Designing a small binder for the molybdopterin synthase sulfur carrier subunit

The site on this protein, from Brockia lithotrophica, posed a problem of mixed chemistry. Nonpolar side chains on its strands lay beside charged residues and loops with exposed backbone, so a binder had to cover greasy surface without leaving polar groups buried and unpaired. None of these binders was made or assayed; all structures and effects on binding were computed.

Target sequence: MSASSVRVRLFSAVAERVGAREVEVPYREGITVGEIRSALAERYPEARDLWEVSAFAVDEAYASDEDPVSPGSLVAVIPPVSGG

Starting binder, 83 residues: SEEEYLRLKAKADKAAAKIDNGEEVTESEIGIMVPYVIYNVVLNPESPLRKNPNLSPEQRAEKDRLKRLVRLVYRELEKKDEQ

The binder began by docking mainly through its second and third helices. Helix 2 placed I38 against target A55, I78, P79 and P80, while helix 3 placed Y74 against target F11, E60, A76 and I78. Salt bridges reached target R9 and E60. Each design carried its substitutions on the running best, initially this starting binder.

The combination L43M, L77M and D81I was predicted to impair binding. The binder's leucines had rested on target V53, F11 and I78, and its D81 had paired with target R9, a salt bridge that isoleucine cannot make. No reliable bound structure emerged, so the new contacts were unknown.

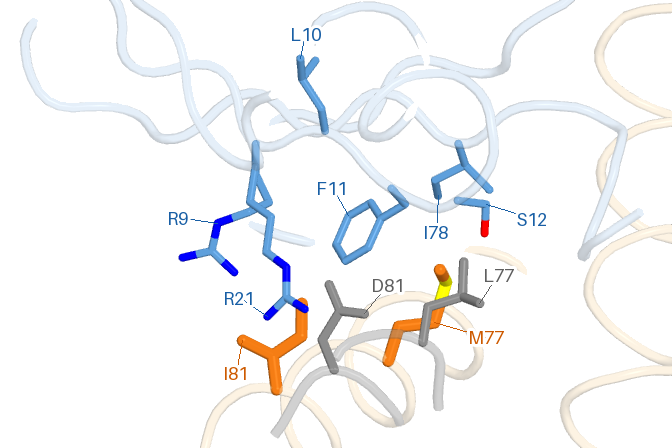
D81I and L77M near target R9, F11 and I78, with old side chains gray, new ones orange and target residues blue. These views use one predicted model apiece and draw its polar contacts as dashes; the discussion ignores those that don't recur across predictions.

With P35Q, L49S and L77A, the binder was predicted to bind more weakly. Its placement was again uncertain. Binder P35 had only grazed target P80, but shortening both leucines probably withdrew nonpolar cover from target Y62, F11 and I78.

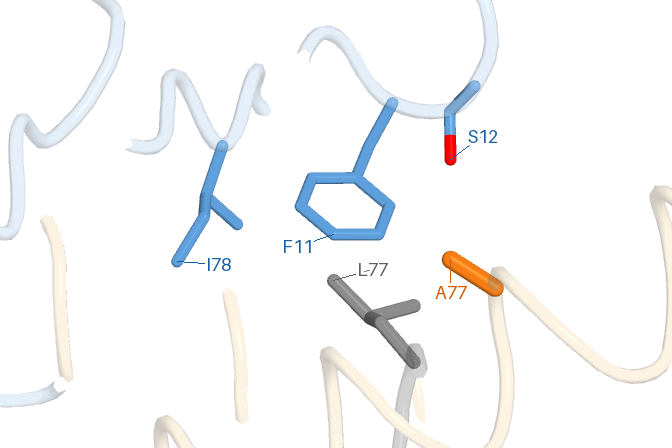
L77A beside target F11, S12 and I78.

I38A, V42A and D81N together were computed to be unfavorable. The alanines trimmed the face of helix 2 that had met target V53, A55 and I78 through P80, and asparagine removed the charge opposite target R9. Without a dependable model, these possible costs could not be separated.

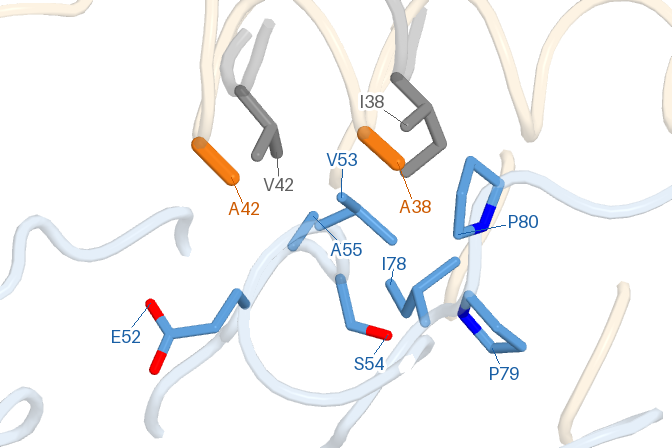
I38A and V42A with target V53, A55, I78, P79 and P80.

I38A, V41A and R71L left predicted binding about unchanged. Binder A38 retained only target P80, while A41 touched target A55 as well as Y62, and V34 gained target V81. Binder L71 still lay against target E60, without the salt bridge. In this setting, neither that ion pair nor a large residue at binder position 38 appeared essential. The starting binder remained the running best.

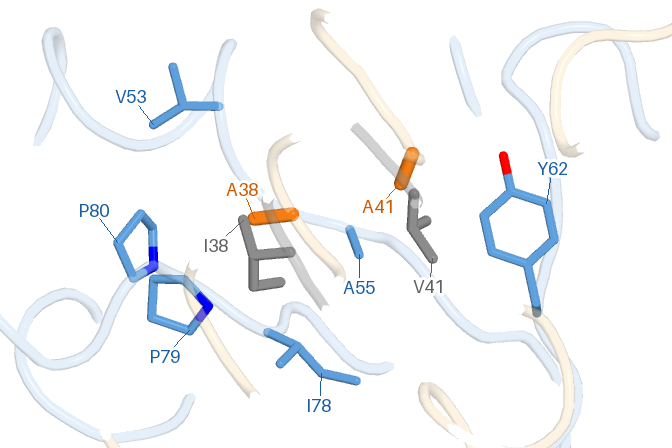
I38A and V41A with target A55, Y62, I78 and P80.

A design bearing I38F, V70M and Y74S was predicted to bind far more weakly and had no trustworthy docked position. Serine could hardly replace the ring that had covered target F11 and A76. Phenylalanine may also have crowded target P79 and P80, and methionine altered the side chain facing target Y62.

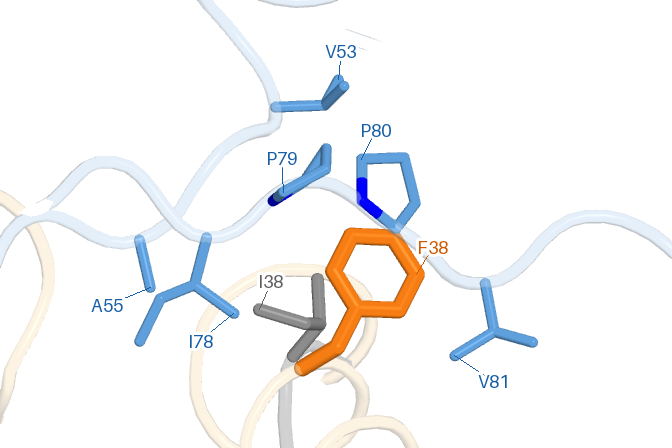
I38F among target A55, I78, P79 and P80.

I38L, V70L and Y74L were predicted to impair binding. All remained hydrophobic, yet the binder found no settled position. Shape may therefore have mattered, as well as greasiness, against target I78, Y62 and F11.

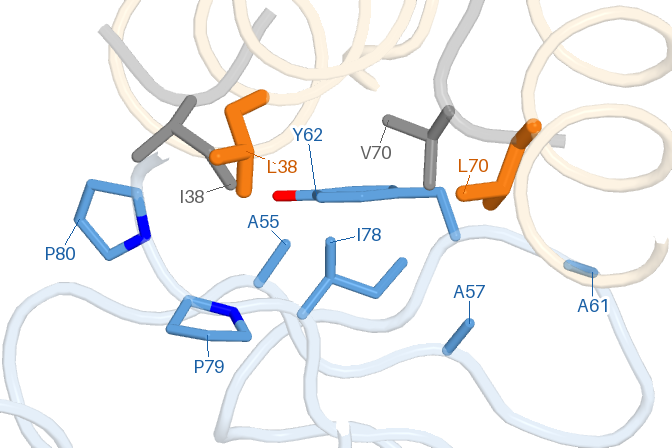
I38L and V70L with target A55, Y62, I78 and P80.

V42I, L49F and Y74K were computed to be strongly unfavorable. The first two added bulk where the binder had met target V53, A55 and Y62. Lysine brought a charge toward target F11 and I78, where burial could be costly despite nearby E60. No reliable complex was available to check this.

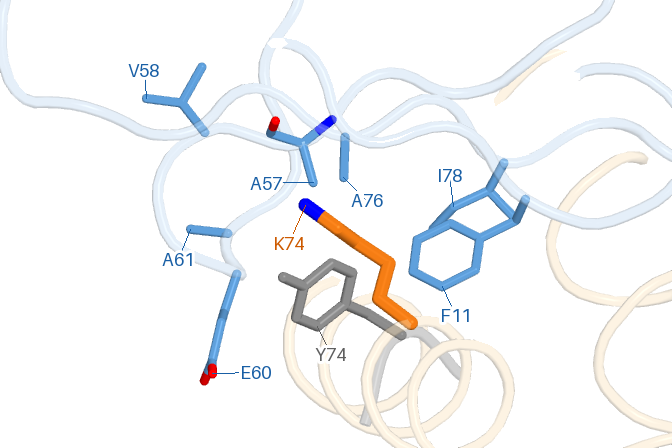
Y74K laid onto the earlier design's pose, near target F11, E60, A76 and I78.

The set I38E, R75K and K80Y was predicted to impair binding severely, leaving the docking unresolved. Glutamate plausibly suffered on the nonpolar patch around target I78 and P80. The other substitutions changed the binder residues that had paired with target E60 and hydrogen-bonded to the backbone of target S82.

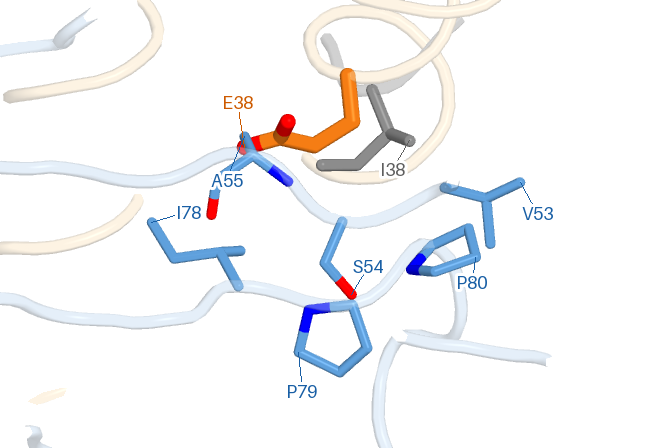
I38E laid onto the earlier design's pose, near target A55, I78, P79 and P80.

With Y74W, R75A and E78L, much weaker binding was predicted. Binder R75 and E78 had formed salt bridges to target E60 and R9, and tryptophan needed more room than tyrosine beside target F11. Either charge loss or crowding could have contributed, but the model was too uncertain to tell.

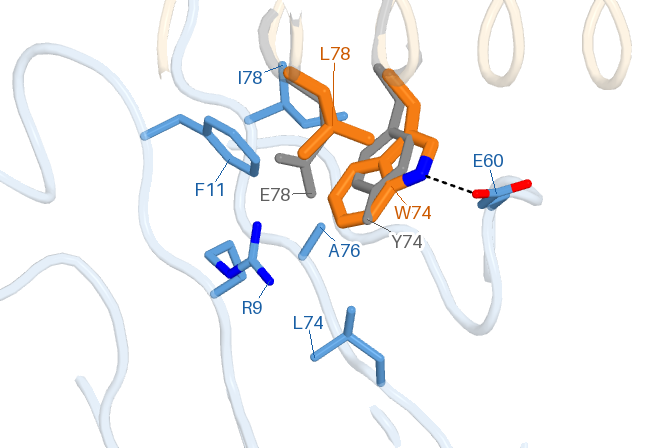
Y74W and E78L with target R9, F11, E60 and I78.

V41Y, R71E and Y74F were likewise computed to be highly unfavorable, with no credible bound arrangement. Binder E71 would have faced target E60, turning attraction into likely repulsion. The design also put a large ring opposite target Y62 and removed a hydroxyl near target F11.

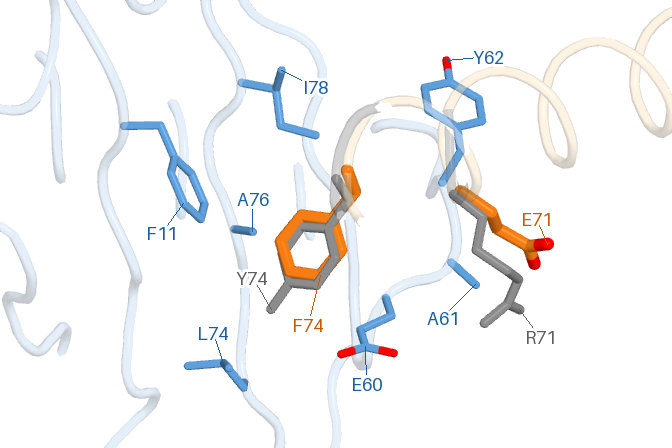
Y74F and R71E with target F11, E60, A76 and I78.

V34Q, P35N and E78A were predicted to improve binding greatly. Binder V34 had simply leaned on target S82, whereas Q34 hydrogen-bonded to target S12 and the P79 backbone and lay against I78 and V81. Binder N35 bonded to the backbone of target V81, and V41 gained a backbone hydrogen bond to target Y62. Amides suit exposed backbone because they both donate and accept hydrogen bonds. These gains apparently outweighed the lost salt bridges from binder E78 to target R9 and binder R71 to target E60, although no substitution was tested alone. This became the running best.

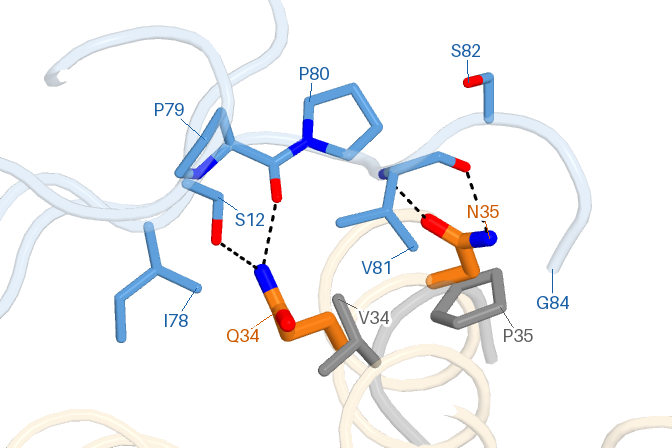
V34Q and P35N with target S12, I78, P79, P80 and V81.

Adding I32H, V41Y and K67W was predicted to weaken binding. Binder Y41 kept valine's contacts with target Y62, while H32 and W67, at previously noncontacting positions, merely brushed target G83 and Y62. These contacts did not explain the decline.

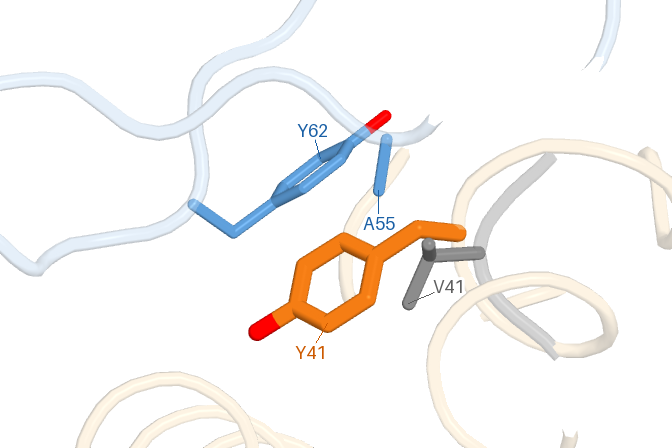
V41Y beside target A55 and Y62.

I38L, Y74L and L77I were computed to be very unfavorable. Binder L38 additionally reached target S54 and A55, L74 gave up target F11 and A76 for I78, and I77 kept its predecessor's partners. Elsewhere, the hydrogen bonds from binder Q34 to target S12 and binder V41 to target Y62 disappeared, suggesting that the repacking had shifted helix 2.

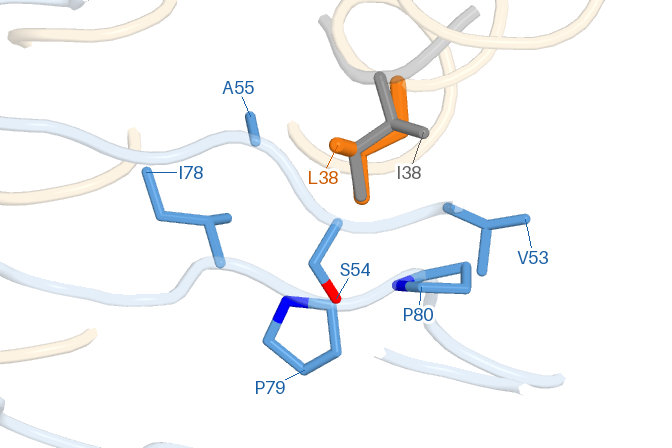
I38L with target S54, A55, I78, P79 and P80.

The binder with V41L, V42F and L77I was predicted to bind much more weakly. Its F42 spread beyond target V53 and A55 to E52 and S54, while its L41 gained target A55 but lacked the backbone bond to Y62. The ring may have propped the helix away, though L77I, shared with the previous design, could also have contributed.

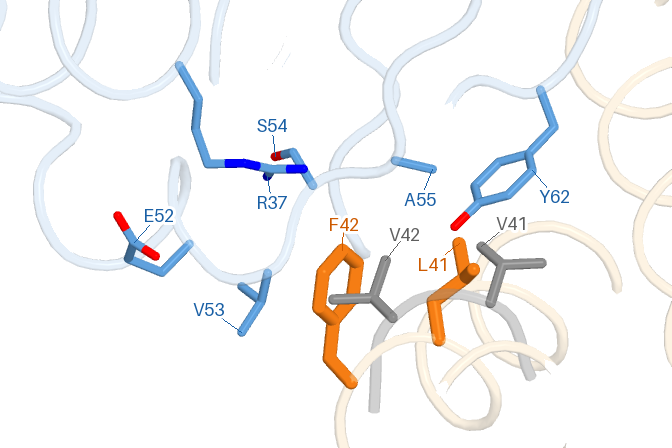
V42F and V41L with target E52, V53, S54, A55 and Y62.

A17K, V41L and Y74L were predicted to improve binding, giving a new running best. Binder position 17, on helix 1, made no steady target contact before or after. Binder L41 preserved the bond to target Y62, and K67 settled against that residue. Binder L74 exchanged target A76 for I78 while retaining F11 and E60. Both leucine substitutions had appeared in unfavorable designs, so their effect probably depended on their neighbors.

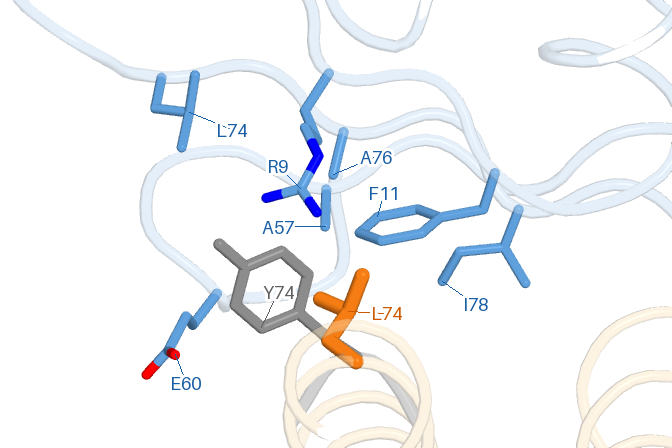
Y74L with target F11, E60, A76 and I78.

L43S, L49K and L74F were predicted to impair binding sharply. Binder S43 lost leucine's contact with target V53, and K49 only skimmed target S64. Binder F74 reached target A76 in place of I78, and K67 left target Y62. A flat ring may have fitted here less well than branched leucine.

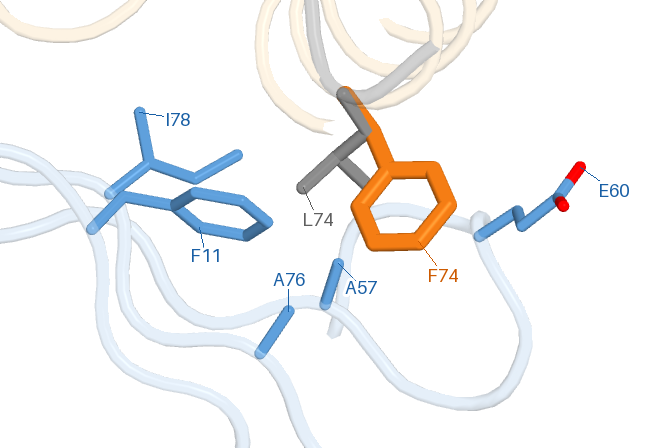
L74F with target F11, E60, A76 and I78.

With I38V, L41V and L49K, the binder was predicted to bind more tightly and became the running best. Its V38 retained target I78, P79 and P80. Its restored V41 touched target A55 and Y62 but lost the backbone bond, while binder P48 and R50 formed hydrogen bonds to Y62. Binder K49, replacing a leucine that no longer made steady contact, paired with target E66. The smaller valines may have let this loop approach the target.

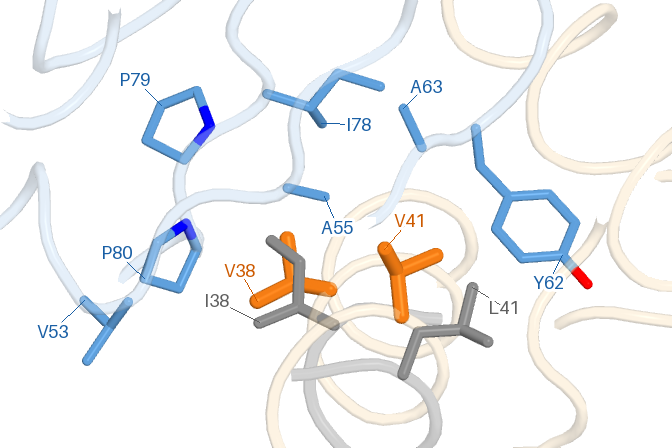
I38V and L41V with target A55, Y62, I78, P79 and P80.

V38N, V41M and A78I were computed to be markedly unfavorable. Binder N38 traded much of valine's packing for hydrogen bonds to the backbone of target V53 and I78. Binder M41 kept the same partners, and I78 pressed on target F11, which alanine had only grazed. The binder's loop gained salt bridges to target D67 but lost the one to E66 and the bond from P48 to target Y62. New polar contacts apparently failed to repay these losses.

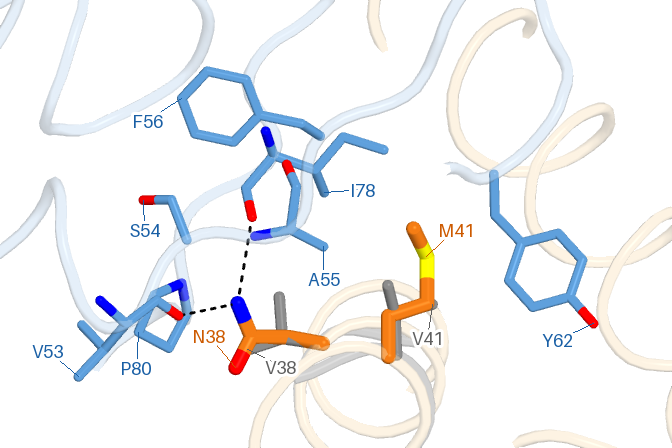
V38N and V41M with target V53, A55, Y62, I78 and P80.

N35V, R50K and L74F were predicted to make binding far weaker. Binder V35 lost asparagine's hold on target V81. Binder K50 lay on target E66 instead of A61 and Y62, and the salt bridge from K49 vanished. Binder F74 again exchanged target I78 for A76.

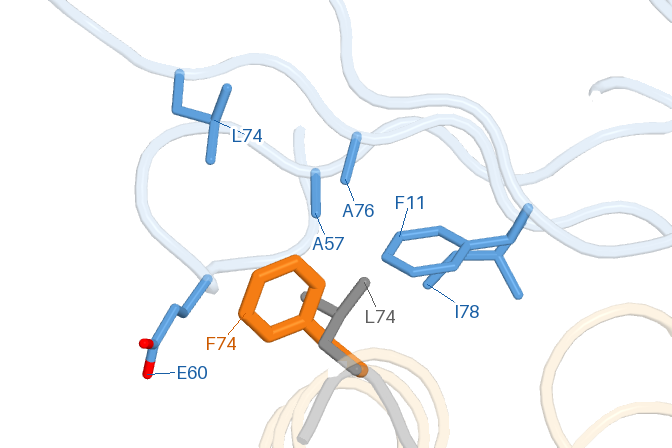
L74F with target F11, A57, E60, A76 and I78.

The best design overall carried A17K, V34Q, P35N, I38V, L49K, Y74L and E78A. It was predicted to bind far more tightly than the starting binder, with a confidently modelled interface.

Final sequence: SEEEYLRLKAKADKAAKKIDNGEEVTESEIGIMQNYVVYNVVLNPESPKRKNPNLSPEQRAEKDRLKRLVRLVLRELAKKDEQ

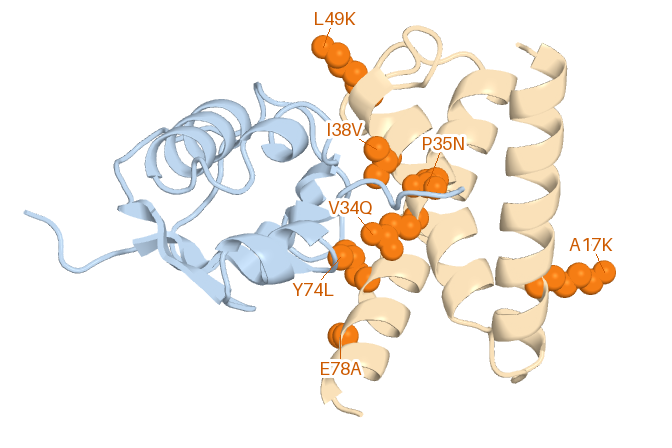
The final complex, with the target pale blue, the binder pale orange and side chains that differ from the start as orange spheres.

The predictions favored a compact nonpolar center with polar anchors around it. On the binder, that meant amides at 34 and 35 for target S12 and the P79 to V81 backbone, valines at 38, 41 and 42 over target V53, A55, Y62 and I78 through P80, and leucines at 74 and 77 against target F11. At the rim, binder K49 paired with target E66, binder R50 bonded to the backbone of target Y62, binder R71 and R75 paired with target E60, and binder D81 paired with target R9. The predictions disfavored designs that introduced aromatic rings at binder positions 38, 41, 42 or 74, strongly polar side chains at 38 or 74, or an acid opposite target E60. Because substitutions always came in groups, these preferences were inferences from combinations.